Q: The target is a general stress protein from Paracoccus, possibly a single domain of it, and the binder is a nanobody.

Target sequence: MAEKRDNEDRQELPPAEQRAQFWKRLEGINAGMLGATSDLKLVPMSHTADPDQHALWFITAAGTHLVEQTEGGAQDALYVVAEGSGKLYARIEGKLERSGDQAKLDEIWNTVAASWFEDGKQDPDVRLLKLAISRAEVWTTTGGLGFLYELAKNKLTGAEPDMGEHFFVE

Starting nanobody: QVQLVESGGGLVQPRGSLRLSCAASGFVDDIFFISWYRQAPGKEREMVSTIFLARGRTNYSDSVKGRFTISRDNAKNTVYLHMNSLKPEDTAVYYCNARLNALNPWGQGTQVTVSS

Backbone model:
């Protein structure tokens, strides 16, 4: 967990803990809106998080817009997550490119992706995109029972509610 | 967003033929594949046929293989299910479904009834 403030007077989490929180929340989210910054045609895409490579991976299909755009090389891209139940809002910037990394595809391949392709991961229509993150602006929020707990603490003690954080991951 | 509208259902005699249409609108350039499913009363929905849009590859369930053909007209953003040699057990509501990366929208369905 993040370093805590003394006596409820909380400061920003240390950068390492901010990065950990970002990745943890992002792993709990199904999808976001991905597009190249050249046309900002953001489309719903399911990601797989890769903190070790500071990247997101997208299993997708030949003939789709982003796949065709990346055939000419890496694209400046934006991935937007706005998921209240996952307690994360993020604007993620980076370079999007087609990847031939078979080992990564093997690692992240799953039964949902398998249902998309008749021949499984050997299907000639399978495409893998990598978003190498250069910067993410992140907002985390408190919700559900955590929200109620913070309101109760505020009412009983006068301490300011801990409603979430705003930080950058680079 | 993708919207799917089925049409072409109806009443047909055994060994007859029927063509269903699935018209797609919205983010059609991001669809991986379009499938037909069917659901008979009291039964689970089952896959009938799929067309993968990148190269036009097709897949069929064993129960319809050789009798049904799935095809597309990219100019009209429409996928067809050509049903031949129809049997009473083909009676069902037929649904069109699209797969995008993060979305899996369904159409409203069209009734096919095969009876003498």
């Amino acid at each position: 967990m993040a370093e805590k403030r003394d006596n409820e007077d909380r400061q920003e989490l240390p950068p390492a803990e901010q990065r950990a929180q970002f990745w943890k929340r992002l792993e709990g989210i199904n999808a976001g809106m991905l597009g190249a910054t050249s046309d900002l045609k953001l489309v719903p895409m399911s990601h797989t998080a890769d903190p070790d490579q500071h990247a997101l991976w997208f299993i997708t299909a030949a003939g789709t817009h982003l796949v065709e755009q990346t055939e000419g090389g890496a694209q400046d891209a934006l991935y937007v997550v706005a998921e209240g139940s996952g307690k994360l809002y993020a604007r993620i910037e980076g370079k999007l490119e087609r990847s031939g990394d078979q080992a990564k595809l093997d690692e992240i391949w799953n039964t949902v992706a398998a249902s998309w392709f008749e021949d499984g991961k050997q299907d000639p229509d399978v495409r893998l995109l990598k978003l190498a993150i250069s910067r993410a602006e992140v907002w985390t929020t408190t919700g559900g029972l955590g929200f109620l707990y913070e309101l109760a603490k505020n009412k009983l003690t006068g301490a300011e509610p801990d409603m979430g954080e705003h930080f950058f991951v680079e | 967003q993708v919207q799917l509208v089925e049409s072409g259902g109806g009443l047909v005699q055994p060994r007859g033929s029927l063509r269903l249409s699935c018209a797609a609108s919205g983010f059609v350039d991001d669809i991986f594949f379009i499938s037909w499913y069917r659901q008979a009363p009291g039964k689970e929905r089952e896959m009938v046929s799929t067309i993968f849009l990148a190269r036009g590859r097709t897949n069929y369930s064993d129960s319809v293989k050789g009798r049904f053909t799935i095809s597309r007209d990219n100019a009209k953003n429409t996928v067809y299910l050509h049903m031949n040699s129809l049997k009473p057990e083909d009676t069902a509501v037929y649904y069109c479904n699209a797969r995008l990366n993060a979305l899996n929208p369904w159409g409203q369905g069209t009734q096919v009834t095969v009876s003498s």

Where is the site?

A: It spans target strands carrying Val43 to Ser46 and Phe58 to Ala61, helical His65, Ser115 and Trp116, and loops bearing Lys41 and the acidic Glu118, Asp119, Asp123 and Asp125. Numbering is sequential along each chain, without an antibody scheme. Replacements are always in the nanobody, and the residues they contact are the target's. All structures and binding changes here are predictions, not measurements.

Q: The first mutant is Asp29Glu + Asn59Arg. Asp29 in CDR1 grazes target Gly63, Thr64 and His65, while Asn59 in CDR2 rests against Glu118. What happens?

A: The pair is predicted to strengthen binding and becomes the parent sequence. Glu29 makes a backbone-to-backbone hydrogen bond with His65, Arg59 adds a salt bridge to Glu118, and binder Phe27 settles against Pro44. Charge pairing may help, though neither replacement is tested alone.

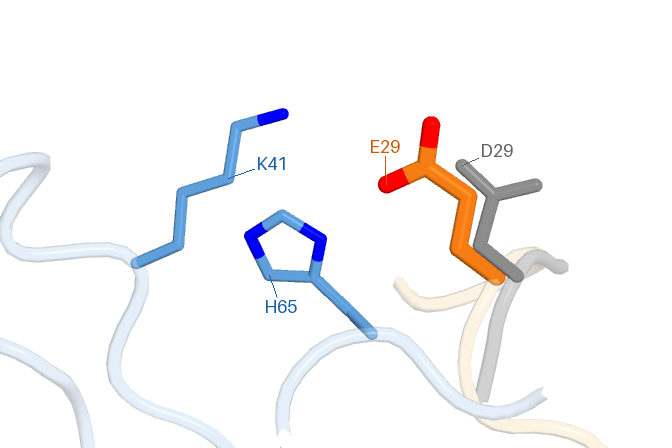
Asp29Glu near target Lys41 and His65, with the old side chain gray, the new one orange and target residues blue. In every panel, a dashed line is a polar contact in that particular model; the text follows the consensus of the predictions, so the two can differ.

Q: What about Phe27Asp + Arg57Lys + Asn101Gln? Phe27 lies on Val43 and Pro44, and Arg57 pairs with Glu118 and Asp119. Asn101 in CDR3 touches Met45 and Trp116 and hydrogen-bonds to the backbone of Ser46 and Ile59.

A: This is a predicted gain, and all three enter the parent sequence. Asp27 forms a salt bridge with Lys41, while Lys57 keeps the one to Asp119. Gln101 preserves the backbone bonds and also packs against Ser46 and Thr60, so a longer amide may fit better. Binder Asp30 leaves Val43 and takes over from Glu29 in bonding to the His65 backbone.

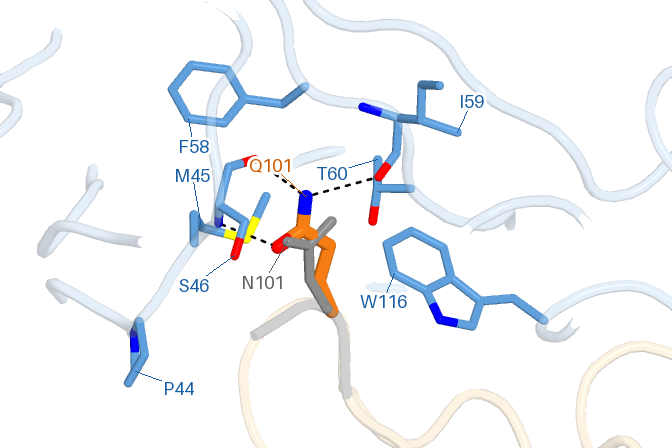
Asn101Gln among target Met45, Ser46, Ile59, Thr60 and Trp116.

Q: Next is Asp30Glu + Phe32Tyr + Leu103Lys. Asp30 bonds to the His65 backbone, Phe32 nestles against Thr60, Ala61, Thr64 and Trp116, and Leu103 covers Pro44.

A: A large loss is predicted, so the parent sequence stays. No reliable complex emerges to show new contacts. A hydroxyl or a charge may be unwelcome at these nonpolar contacts.

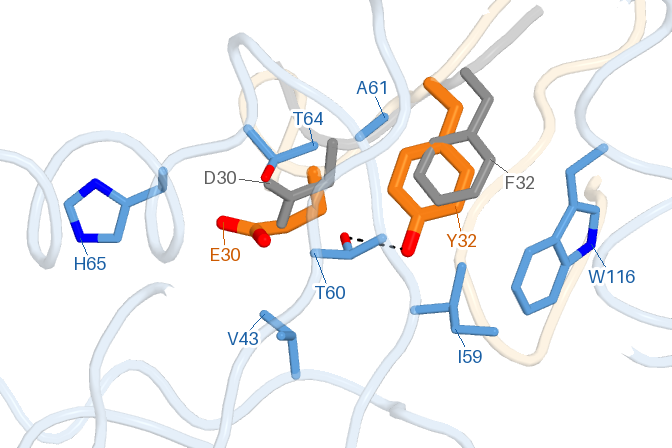
Phe32Tyr and Asp30Glu beside target Thr60, Ala61, His65 and Trp116.

Q: How does Phe52Tyr + Arg55Tyr + Gln101Met fare? Phe52 leans on Phe117 and Glu118, Arg55 pairs with Asp123 and Asp125, and Gln101 bonds to the Ser46 and Ile59 backbone.

A: It is predicted to be severely damaging and is dropped. Its placement is uncertain, but tyrosine lacks arginine's charge and methionine lacks glutamine's hydrogen-bonding amide, and either could matter.

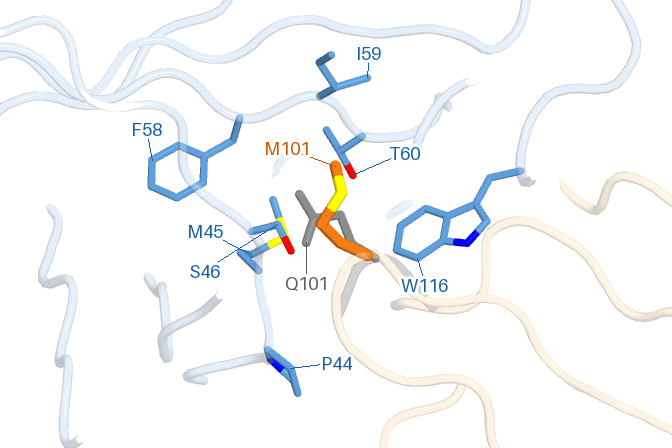
Gln101Met near target Met45, Ser46, Ile59 and Trp116.

Q: And Phe33Leu + Phe52Trp + Arg59Thr? Phe33 sits against Trp116 and Phe52 against Phe117 and Glu118, while Arg59 now only brushes Glu118.

A: These are predicted to be advantageous together, and they join the parent sequence. Leu33 still meets Trp116, and Thr59 has no lasting contact. Trp52 keeps the packing and adds a hydrogen bond to the Ser115 backbone, a plausible benefit of its ring NH. Binder Arg55 gains a salt bridge to Glu118 as Lys57 loses its own to Asp119.

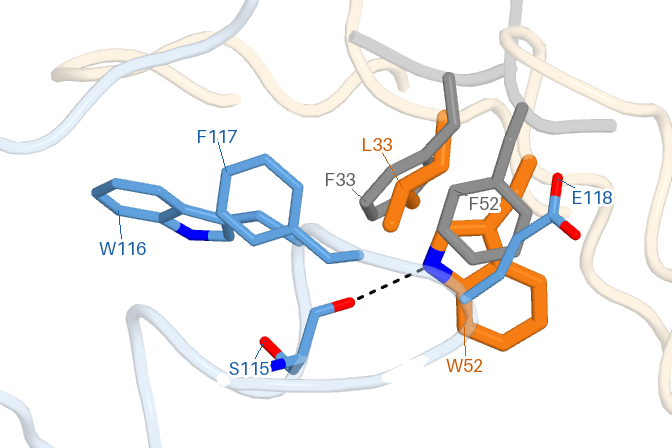
Phe52Trp and Phe33Leu with target Ser115, Trp116, Phe117 and Glu118.

Q: Take Leu33His + Arg99Glu + Ala102Pro. Leu33 and Arg99 both contact Trp116, and Ala102 fits against Pro44 and Met45.

A: Binding is predicted to weaken sharply, and the mutant is set aside with no dependable structure. Glutamate puts negative charge beside an aromatic ring, histidine makes a greasy contact more polar, and proline may distort CDR3. Any of them could be responsible.

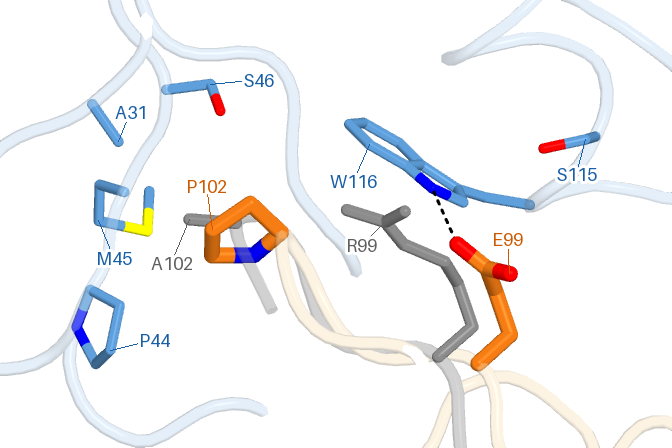
Ala102Pro and Arg99Glu near target Pro44, Met45 and Trp116.

Q: What of Trp52Tyr + Lys57Ser + Leu103His? Trp52 bonds to the Ser115 backbone, Lys57 lies along Glu118 and bonds to its backbone, and Leu103 touches Pro44.

A: The predicted loss is large, and none is kept. The binding arrangement is unresolved. Serine may be too short to reach Glu118, tyrosine may miss the Ser115 bond, and histidine may suit Pro44 less than leucine does.

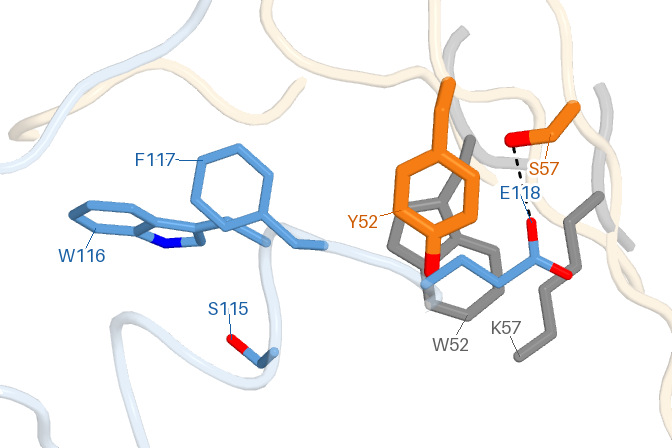
Trp52Tyr and Lys57Ser beside target Ser115, Phe117 and Glu118.

Q: Consider Phe32Asp + Gln101Leu + Ala102Ser. Phe32 contacts Thr60, Ala61 and Trp116, Gln101 bonds to the target's strand backbone, and Ala102 meets Pro44 and Met45.

A: This mutant is predicted to be highly damaging and is not adopted. It has no trustworthy position on the target. The likely trouble is reversed chemistry, with polar groups at nonpolar contacts and a hydrocarbon where an amide makes hydrogen bonds.

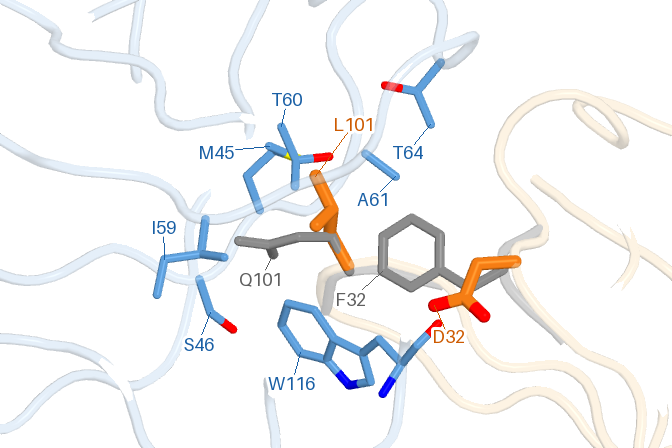
Gln101Leu and Phe32Asp, overlaid on the parent sequence's pose, near target Ser46, Ile59, Thr60 and Trp116.

Q: What does Asp27Ser + Phe32Leu do? Asp27 pairs with Lys41, and Phe32 spans Thr60, Ala61 and Trp116.

A: It is predicted to weaken binding, so the parent sequence stands. Ser27 makes no stable contact, and Leu32 keeps Ala61 and Trp116 but loses Thr60. Binder Arg55 gives up its Glu118 salt bridge while Lys57 regains Asp119. The missing charge at 27 and the smaller side chain at 32 may both contribute.

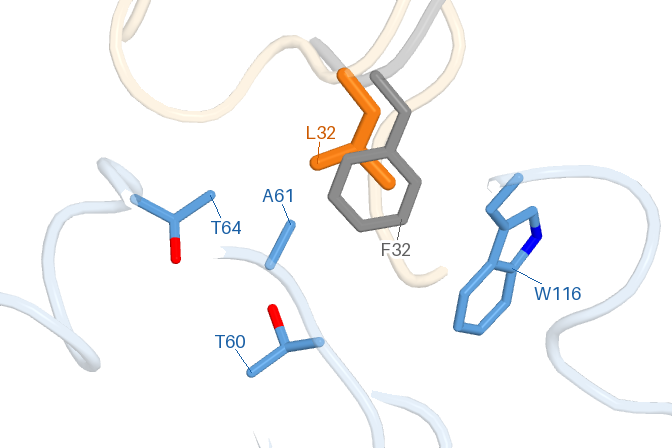
Phe32Leu with target Thr60, Ala61, Thr64 and Trp116.

Q: Now Phe32Leu + Trp52Phe + Lys57Arg. Phe32 has those same partners, Trp52 touches Ser115, Phe117 and Glu118, and Lys57 holds Glu118.

A: The result is a predicted loss, and nothing carries forward. Leu32 retains only Trp116. Phe52 packs against Trp116, Phe117 and Glu118 but cannot bond to Ser115, while Arg57 stays hydrogen-bonded to Glu118. Thinner packing at 32 and the lost Ser115 bond are possible causes.

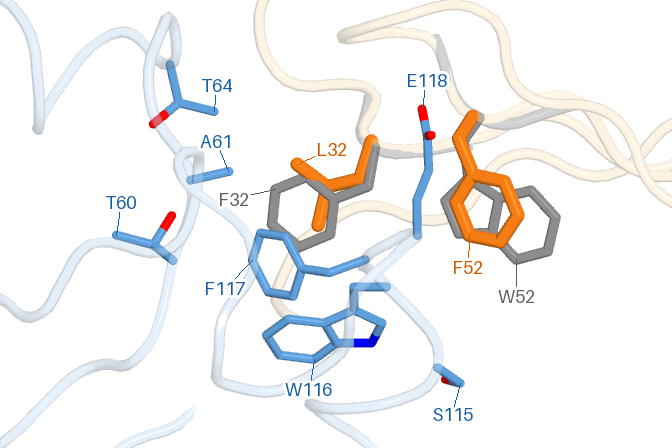
Trp52Phe and Phe32Leu near target Thr60, Ala61, Ser115, Trp116 and Phe117.

Q: How about Trp52His + Ala54Tyr + Arg55Lys? Trp52 bonds to Ser115, Ala54 skims Glu118 and Asp125, and Arg55 forms salt bridges with Glu118, Asp119, Asp123 and Asp125.

A: Heavy damage is predicted, leaving the parent sequence unchanged. No convincing complex is available. Lysine keeps the charge but may not span the acidic cluster as arginine's broad tip does. The smaller ring at 52 or the added bulk at 54 could equally be at fault.

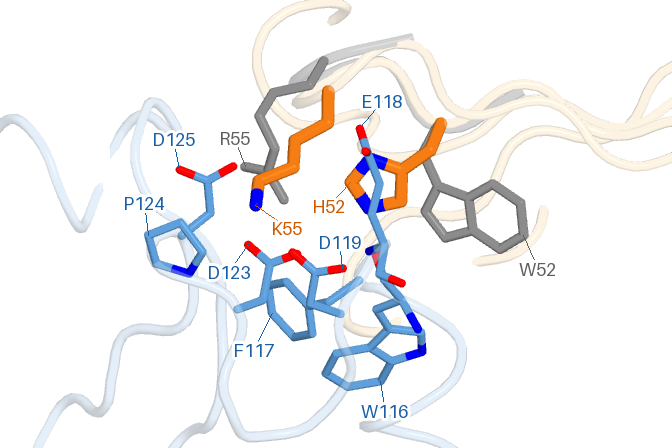
Arg55Lys and Trp52His, superimposed on the parent sequence's pose, near target Glu118, Asp119, Asp123 and Asp125.

Q: What happens with Gly56Lys + Leu103Ala? The backbone of Gly56 hydrogen-bonds to Glu118, and Leu103 rests on Pro44.

A: The pair is predicted to weaken binding greatly and is discarded. With the pose uncertain, the reasons are tentative: the CDR2 turn may need glycine's flexibility, and alanine may be too small to cover Pro44.

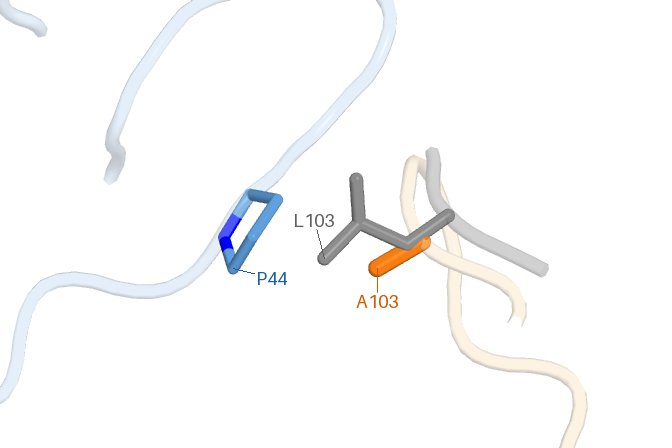
Leu103Ala beside target Pro44.

Q: And Phe32Met + Arg55His + Arg99Leu? Phe32 and Arg99 both touch Trp116, and Arg55 engages the acidic cluster.

A: This is a large predicted loss, again without a well-defined complex, and it is not retained. Histidine is short and mostly neutral, probably a poor partner for those acids. Losing the ring at 32 or the cation at 99 may also hurt.

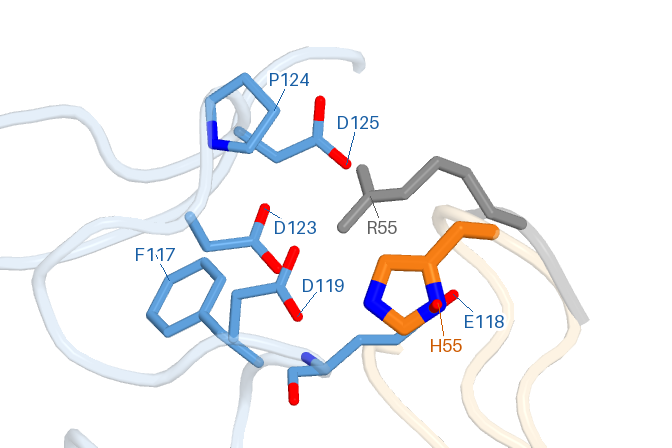
Arg55His, placed on the parent sequence's pose, near target Glu118, Asp119, Asp123 and Asp125.

Q: What about Trp52Phe + Lys57Arg by themselves? Trp52 bonds to Ser115 and packs against Phe117 and Glu118, and Lys57 bonds to the Glu118 backbone.

A: They are predicted to be strongly damaging, so the parent sequence remains. Phe52 only grazes Trp116. Arg57 pairs with Glu118, Asp119 and Asp123, while Arg55 loses Glu118 and Asp119, suggesting that the arginines compete. Binder Ala54 and Thr59 pick up contacts with Ala62 and Glu118, respectively. The contacts do not explain why the loss is milder when Phe32Leu is also present.

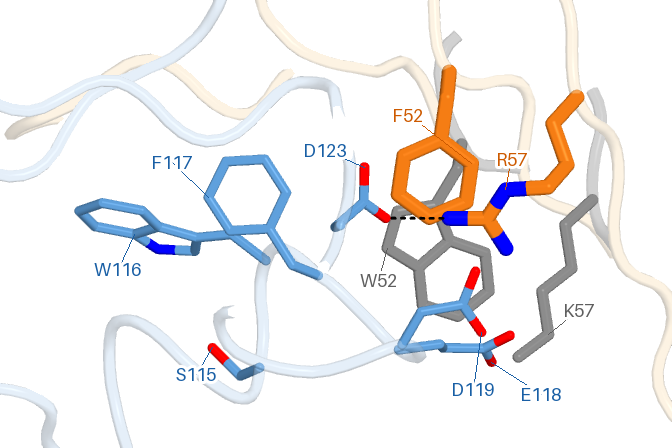
Trp52Phe and Lys57Arg with target Ser115, Trp116, Glu118, Asp119 and Asp123.

Q: How does Asp30Ser + Arg55His fare? Asp30 bonds to the His65 backbone, and Arg55 lies against Pro124 amid the acids.

A: Much weaker binding is predicted, with no credible pose, and the mutant is dropped. Lost salt bridges at 55 would fit the earlier Arg55His mutant too, though Ser30 may also forfeit the His65 bond.

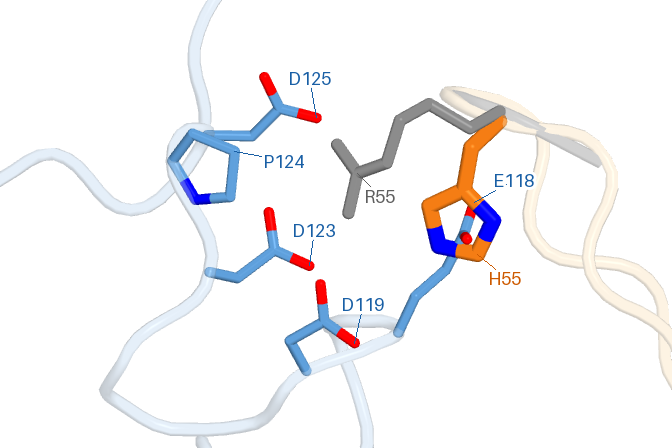
Arg55His, laid over the parent sequence's pose, near target Glu118, Asp123, Pro124 and Asp125.

Q: Which design comes out best?

A: It is the parent sequence carrying Phe27Asp + Asp29Glu + Phe33Leu + Phe52Trp + Arg57Lys + Asn59Thr + Asn101Gln. It shows a large predicted gain over the start, with a confidently modelled interface.

Final nanobody: QVQLVESGGGLVQPRGSLRLSCAASGDVEDIFLISWYRQAPGKEREMVSTIWLARGKTTYSDSVKGRFTISRDNAKNTVYLHMNSLKPEDTAVYYCNARLQALNPWGQGTQVTVSS

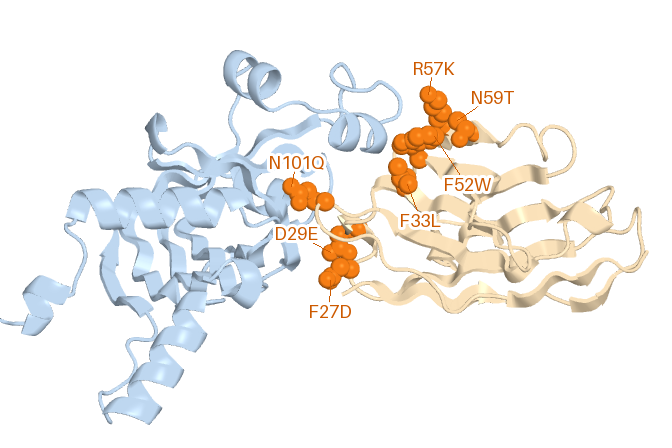
The whole final complex, with the target pale blue, the binder pale orange and side chains that differ from the start as orange spheres.

Q: What does this target want from a binder?

A: The predictions favor Phe32, Leu33 and Arg99 around target Trp116, and nonpolar Ala102 and Leu103 over Pro44. They favor side chains that hydrogen-bond to target backbone: Gln101 to Ser46 and Ile59, Trp52 to Ser115, and Asp30 to His65. Charges are best matched, with Asp27 and Glu29 facing Lys41, and Arg55 in the acidic loop, supported by Gly56 and Lys57 at Glu118.

They disfavor replacing Arg55, shrinking Trp52 or Phe32, removing the amide at 101, and putting polar or small residues at 103. Since every mutant combines replacements, these preferences are inferred from patterns and are not established one position at a time.